Engineer: A helix glutamate, held by three consecutive antibody residues in the starting model, marks our site on a macro domain-containing protein from Actinomycetes.

The target: MVVIEVVRGDITEENVDAVVTAANESLLGGGGVDGAVHRAAGPRLAEAGAAIGPCLPGDAMATPAFDLDPPIRHVIHTVGPVWEGGDQGEAEVLASCYRRSVQVAEELGARSMAFPAIATGVYGYPAD

The starting antibody Fv: VH: EVQLVESGGGLVQPGGSLRLSCAASGFTSISSYVHWVRQAPGKGLEWVAYIRLSNGVTYYADSVKGRFTISADTSKNTAYLQMNSLRAEDTAVYYCARDNLRLGVGNFAYWGQGTLVTVSS VL: DIQMTQSPSSLSASVGDRVTITCRASQSGLGTVAWYQQKPGKAPKLLIYSTDYLQSGVPSRFSGSRSGTDFTLTISSLQPEDFATYYCQQIYRGSYTFGQGTKVEIK

Folding the sequences together gives this model.
Amino acid sequence: MVVIEVVRGDITEENVDAVVTAANESLLGGGGVDGAVHRAAGPRLAEAGAAIGPCLPGDAMATPAFDLDPPIRHVIHTVGPVWEGGDQGEAEVLASCYRRSVQVAEELGARSMAFPAIATGVYGYPAD
Amino acid sequence: EVQLVESGGGLVQPGGSLRLSCAASGFTSISSYVHWVRQAPGKGLEWVAYIRLSNGVTYYADSVKGRFTISADTSKNTAYLQMNSLRAEDTAVYYCARDNLRLGVGNFAYWGQGTLVTVSS
Amino acid sequence: DIQMTQSPSSLSASVGDRVTITCRASQSGLGTVAWYQQKPGKAPKLLIYSTDYLQSGVPSRFSGSRSGTDFTLTISSLQPEDFATYYCQQIYRGSYTFGQGTKVEIK
């Protein structure tokens, strides 16, 4: 059974087994939350992303958490939709990101995970 | 307990075809990959192909591209390697391998015992 | 394709020796490396993943490291069960490239 809480905080500081990052298809890092996750995990996160990439929009892939461990043992990389008016299947791709990320976490045996507000500027509506 | 069992190897003439199977037990994950790795007699390891179980995405080594096809039936927890237009240099023990998702992708934590394919006239 | 040059191709060593095996990637800044041990007639066994993480159940005498494009497997004090062939594997963008192997033999 998975318990979901909405909290305010820095995702890299959450006491959880896995964190989800809003990655780009390269998995080599970027801005925003993904940039913060990469800075906190260290350069080996981009090396691991390079090993497993590319990751298609709507999919999720796991790496070790590197310098975030402890307490965070896993980083789950998911690629959200690019906003193109809201009628190109963006909501379905975003839903797939959440669904696949939860499935990956379950398969990892993670007892807890943290999500950022994924694709807020790309989704076209306020995240809250 | 996780186990992988390959089958389908044997003797075949050049230009022939074989289909290998990799039956898995103890796996519940679809977020990982199934790989085929081969080893020619007295030689090193050569990665052949993978399939990502969740979405069916495949990738092949250049040496087999166009001749080999990897597939999976997740309901039977089995992956397959269809090998066509076989050549003498395809002679090898063929292993299936799977990653342990907890370690990240690209770690072949689980291996079968291999099945021998001999391509000889 | 990325090439992995593994050296040496073979070595002779005594129990207790420190053994170092190196793989050099043809390009810098790419992916991760895994290390495998293989004994005759057996499937490979994972030792090291993500360059320097030790697989569960593998003795602590094994370690991995990286300097630039050089990846190293070290056995700090060779034991009788460590005589085997060792392979590195570079993992990059769904591409998996093995080194040619290093056979560690009894001196």

Analyst: The structures and binding effects are all computational predictions, with no experimental measurements behind them. Binder residues carry HC or LC for heavy or light chain, numbered sequentially along each; unprefixed residues are the target's. The template is the best design so far.

Engineer: HC S54, in CDR-H2, grazes D59 and R100. HC S54Y would impair recognition. True?

Analyst: Not true; predicted recognition improves, and the change enters the template. The ring lies against D59 and R100, probably covering surface that serine hardly reaches.

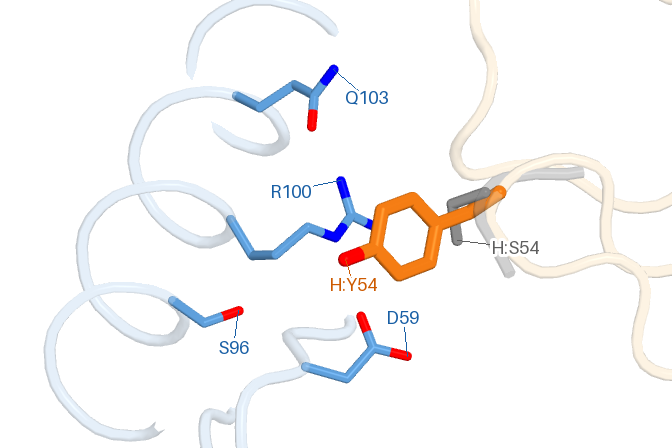
HC S54Y beside D59 and R100, with the old side chain gray, the new orange and target residues blue. In every panel, a dashed line is a polar contact in that particular model; the discussion ignores those that don't recur across predictions.

Engineer: In CDR-H3, HC L101 rests on E107 and L108, while HC G106 has no stable partner. Briefly, how does HC L101V with HC G106L affect binding?

Analyst: It leaves predicted binding about as is, so the template stays. Valine keeps only E107, and leucine brushes I52. Contacts gained and lost elsewhere may cancel.

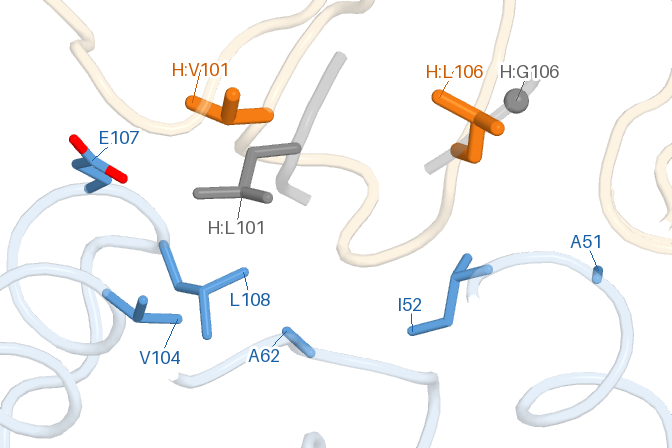
HC L101V and HC G106L with I52, E107 and L108.

Engineer: LC Y96, in CDR-L3, also lacks a stable partner. Before I order LC Y96R with HC G106L, does the pair hurt binding?

Analyst: No, it is predicted to help, and both join the template. The arginine only skims A51 and the leucine I52, but LC R93 gains hydrogen bonds to the G49 and A50 backbone. The benefit may be indirect, and neither change earns sole credit.

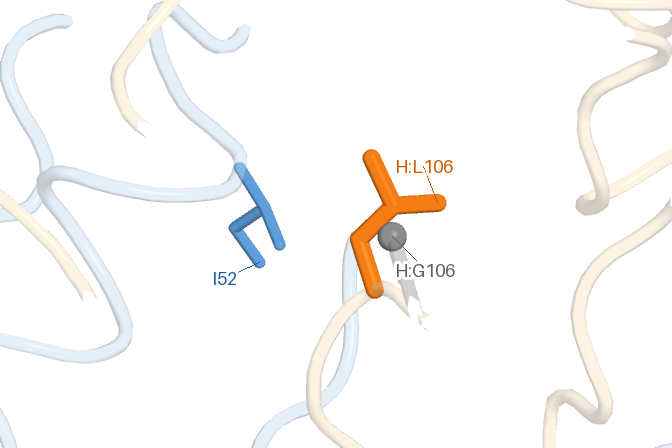
HC G106L beside I52.

Engineer: HC Y54 lies against D59 and R100, and LC R96 skims A51. Would reverting both, HC Y54S and LC R96Y, hurt the grip?

Analyst: Yes, it would greatly weaken modelled binding. Both restored residues make only glancing contact, and LC R93 loses its backbone bond to A51. Either that or the missing ring could contribute.

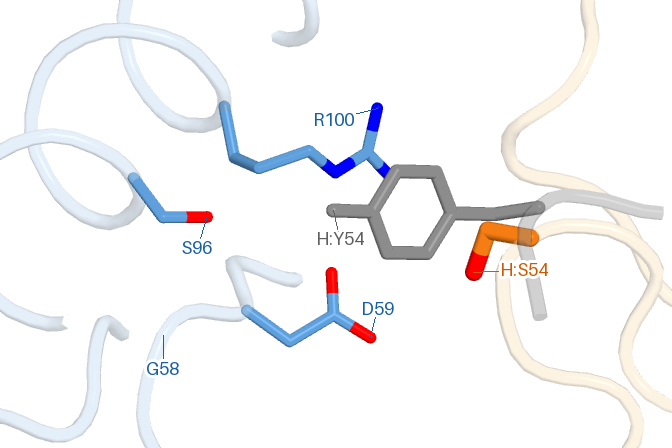
HC Y54S beside D59 and R100.

Engineer: HC S29 in CDR-H1 hydrogen-bonds to E107; LC G31 in CDR-L1 grazes E47, A50 and A51. My colleague thinks HC S29Y with LC G31R binds more poorly. Your opinion?

Analyst: Predicted binding is comparable, and the template stays. Tyrosine leans on E107 without the hydrogen bond, suggesting that bond is dispensable here, and arginine just reaches E47.

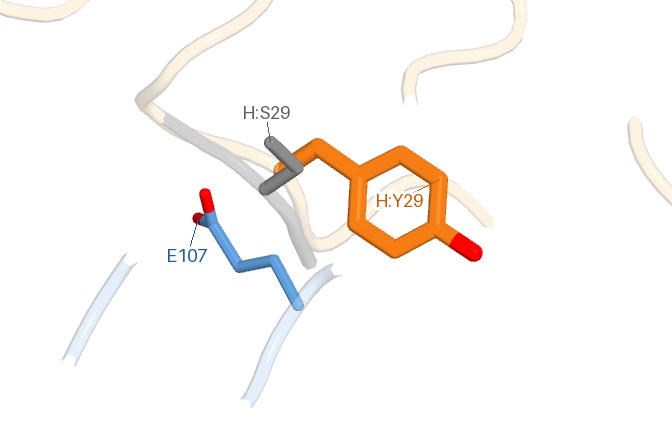
HC S29Y beside E107.

Engineer: Does HC Y54S alone, taking the ring off D59 and R100, leave binding unchanged?

Analyst: No, computed binding goes down sharply. Serine scarcely reaches either residue. This round isolates the tyrosine, whose broad face probably suits those charged side chains by covering them without adding charge.

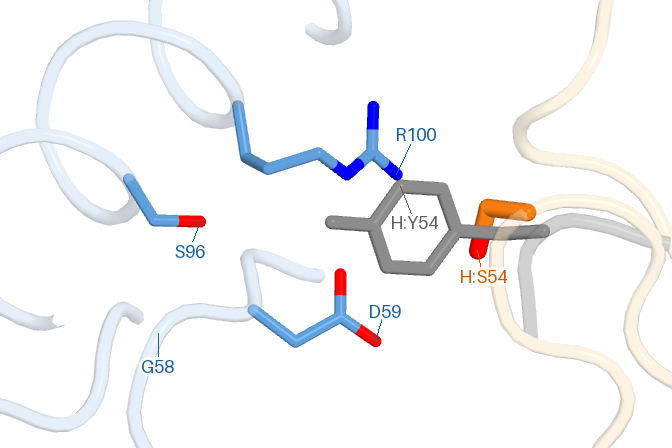
HC Y54S with G58, D59, S96 and R100.

Engineer: HC Y33 in CDR-H1 brushes I52 and M61; HC G104 in CDR-H3 brushes A62, T63 and P64. HC Y33S with HC G104R would impair recognition. True?

Analyst: True, predicted recognition is severely impaired. No reliable bound arrangement emerges, so there are no new contacts to interpret. Arginine may not fit, or the lost ring may support the loops.

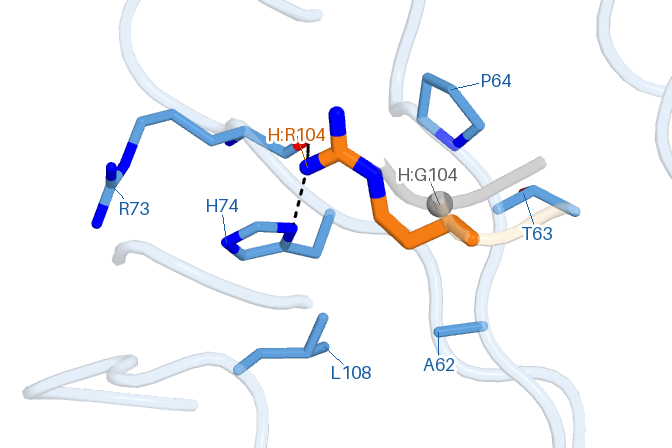
HC G104R near A62, T63 and P64.

Engineer: LC G29, in CDR-L1, makes no lasting target contact. What does LC G29I do?

Analyst: It erodes predicted binding. Isoleucine finds no partner either, so contacts don't explain the loss.

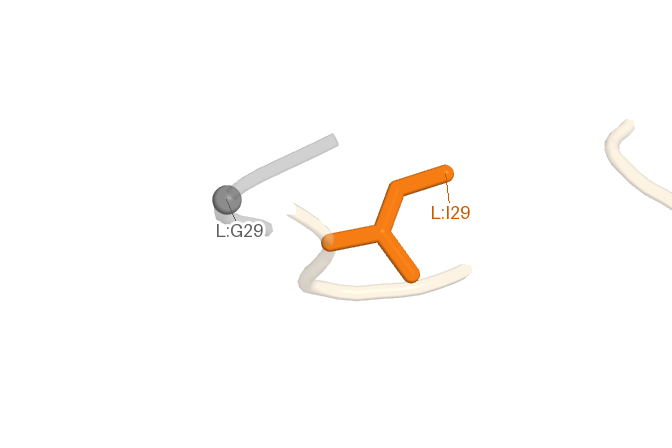
LC G29I, with no target residue near enough to draw.

Engineer: HC R52 in CDR-H2 forms a salt bridge with D59 and touches M61, close to the like-charged R100. LC Y92 in CDR-L3 rests on A50. Before I order HC R52S with LC Y92F, does it hurt?

Analyst: Yes, modelled binding suffers badly. Phenylalanine keeps A50, but serine contacts nothing, and HC I30 and HC S31 lose contacts with Q103, E107 and R100. Losing the arginine is the likelier cause, even though HC R102 takes up D59, but the changes aren't separated.

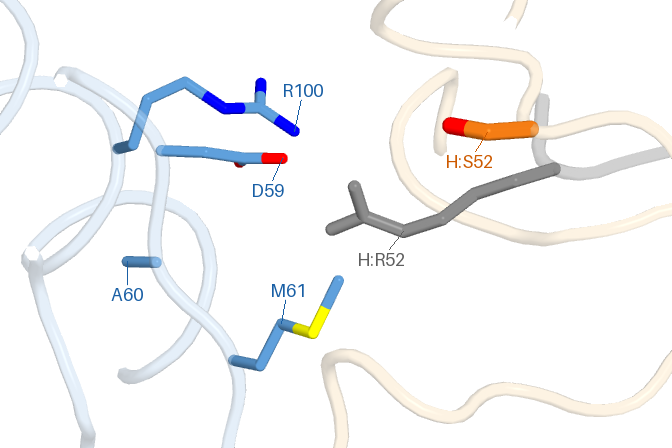
HC R52S with D59, M61 and R100.

Engineer: HC S29 bonds to E107, and LC D52 in CDR-L2 forms a salt bridge with R44. Would HC S29K with LC D52K hurt the grip?

Analyst: Yes, binding is expected to weaken. HC K29 touches E107 without the hydrogen bond, while LC K52 puts positive charge beside R44. Trading attraction for repulsion plausibly contributes.

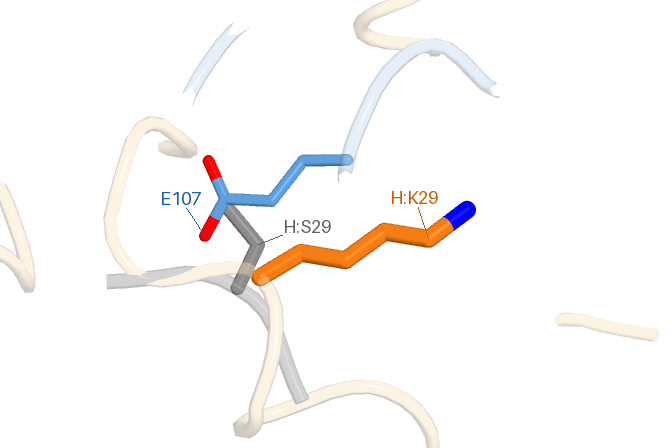
HC S29K beside E107.

Engineer: HC L101 rests on E107, and LC S50 in CDR-L2 grazes R44 and F66. Does HC L101I with LC S50L bind more poorly, as my colleague thinks?

Analyst: No, computed binding is comparable, and neither is kept. LC L50 meets P64 and bonds to R44 through its backbone, while HC I101 only skims E107 and L108, perhaps offsetting that gain.

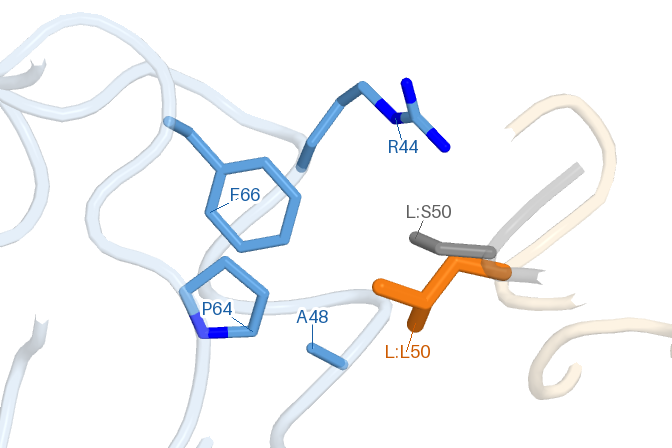
LC S50L with R44, P64 and F66.

Engineer: LC Y53, in CDR-L2, lies against R44 and F66. Does LC Y53M leave binding unchanged?

Analyst: Yes, essentially unchanged in the prediction, so the template keeps tyrosine. Methionine gives up R44 but retains F66, where a hydrophobic side chain seems sufficient in this template.

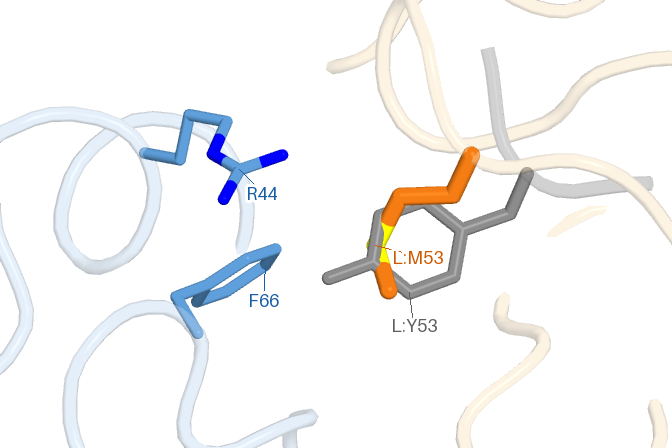
LC Y53M beside R44 and F66.

Engineer: HC L101 sits against E107, and LC T32 in CDR-L1 against A51. HC L101V with LC T32V would impair recognition. True?

Analyst: Not true; predicted recognition improves, and both enter the template. HC V101 keeps E107, while LC V32 nestles against E47, A48 and A51. A methyl in place of a hydroxyl probably suits this alanine-rich helix, though LC T32V never appears alone.

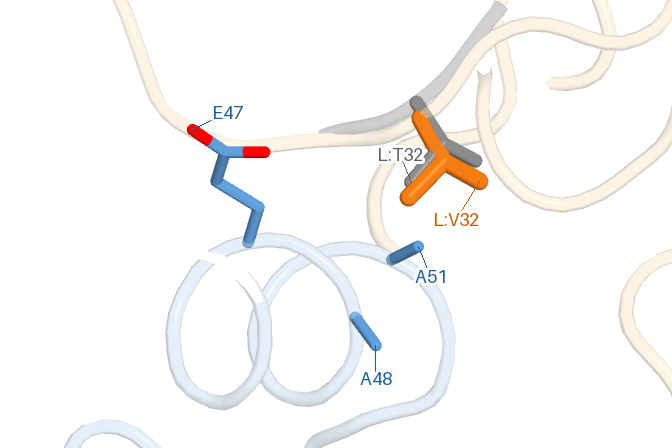
LC T32V with E47, A48 and A51.

Engineer: LC G31 now shares a backbone hydrogen bond with E47. Briefly, how does LC G31P affect binding?

Analyst: It erodes predicted binding severely. Proline loses touch with the target, and LC V32 slips off A48. Proline has no amide hydrogen and restricts the backbone, which probably disrupts this close approach.

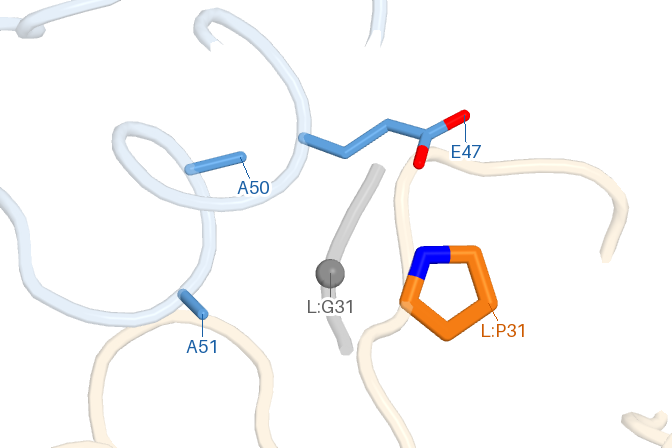
LC G31P near E47, A50 and A51.

Engineer: LC Y53 now touches P64 and F66 and bonds to the F66 backbone, while LC G31 holds E47. Before I order LC G31S with LC Y53M, does it hurt?

Analyst: Yes, modelled binding suffers. Methionine keeps the packing without the hydrogen bond, serine merely grazes E47, and LC V32 again loses A48. Either missing bond could matter.

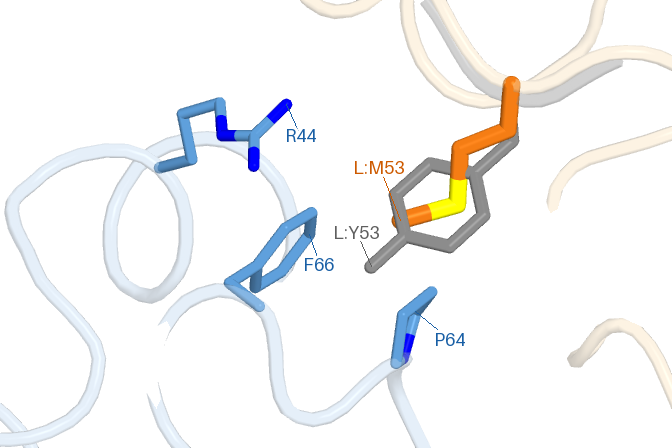
LC Y53M with R44, P64 and F66.

Engineer: LC S95, in CDR-L3, has no stable partner. Would LC S95K, with LC G31S at the E47 contact, hurt the grip?

Analyst: Yes, predicted binding weakens greatly. Lysine finds no partner, and serine loses the E47 bond. LC V32, LC Y92 and LC R93 lose contacts with A48, A50 and S26 respectively, suggesting that both loops shift, which heavy-chain gains don't offset.

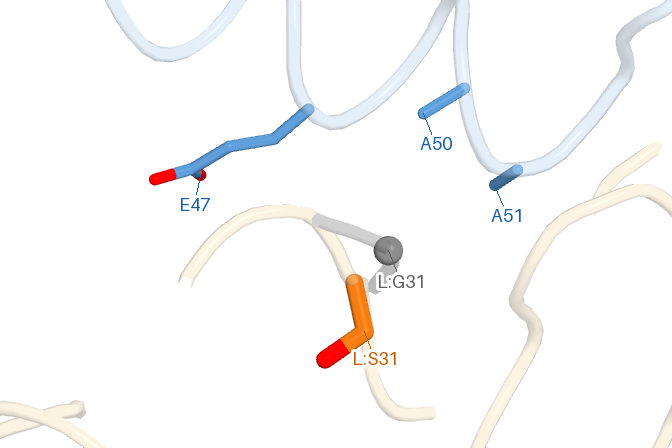
LC G31S near E47, A50 and A51.

Engineer: LC R96 skims A51, and LC G31 bonds to E47. My colleague expects LC R96I with LC G31S to bind more poorly. Do you agree?

Analyst: Yes, the prediction sides with your colleague. Isoleucine makes no lasting contact, the E47 bond goes, and HC L106 comes off A48, A51 and I52. LC R96 may help position that leucine, although serine is common to all three weaker pairs.

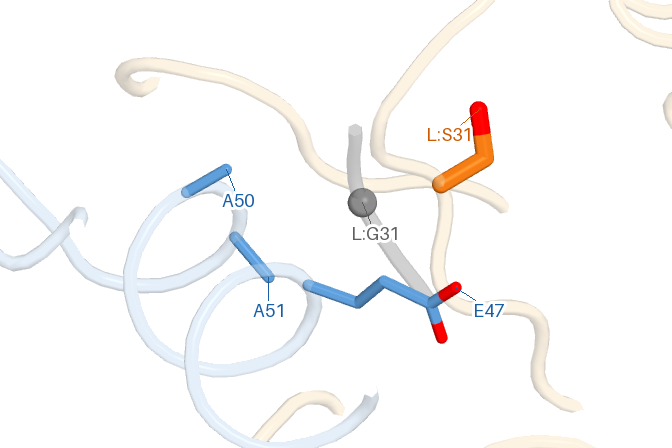
LC G31S beside E47, A50 and A51.

Engineer: Which design comes out best overall?

Analyst: The template carrying HC S54Y, HC L101V, HC G106L, LC T32V and LC Y96R. It is predicted to bind far better than the start, with a confidently modelled interface.

Its sequence: VH: EVQLVESGGGLVQPGGSLRLSCAASGFTSISSYVHWVRQAPGKGLEWVAYIRLYNGVTYYADSVKGRFTISADTSKNTAYLQMNSLRAEDTAVYYCARDNVRLGVLNFAYWGQGTLVTVSS VL: DIQMTQSPSSLSASVGDRVTITCRASQSGLGVVAWYQQKPGKAPKLLIYSTDYLQSGVPSRFSGSRSGTDFTLTISSLQPEDFATYYCQQIYRGSRTFGQGTKVEIK

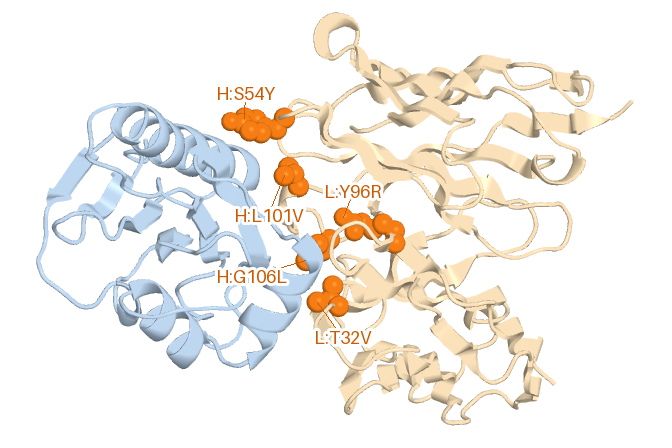
The final complex, with the target pale blue, the binder pale orange and changed side chains as orange spheres.

Engineer: So what does this target want from a binder?

Analyst: The predictions favor an aromatic ring at HC 54 over D59 and R100, and complementary charges: HC R52 for D59, LC D52 for R44 and framework LC R66 for E47. E107 takes hydrogen bonds from HC S29, HC S31 and the HC I30 backbone, with an aliphatic residue at HC 101 alongside.

Across A48, A51 and I52, they favor hydrophobic side chains, namely LC V32, LC I91, HC V105 and HC L106, while LC R93 bonds to the neighboring backbone. F66 suits a bulky partner such as LC Y53.

They also favor keeping glycine at LC 31 once it bonds to E47, although an earlier template tolerates arginine there. Avoid proline at that position, isoleucine at LC 29 and serine at HC 54. On the less direct evidence of paired changes, avoid positive charge facing R44, removing HC R52, and combining HC Y33S with HC G104R.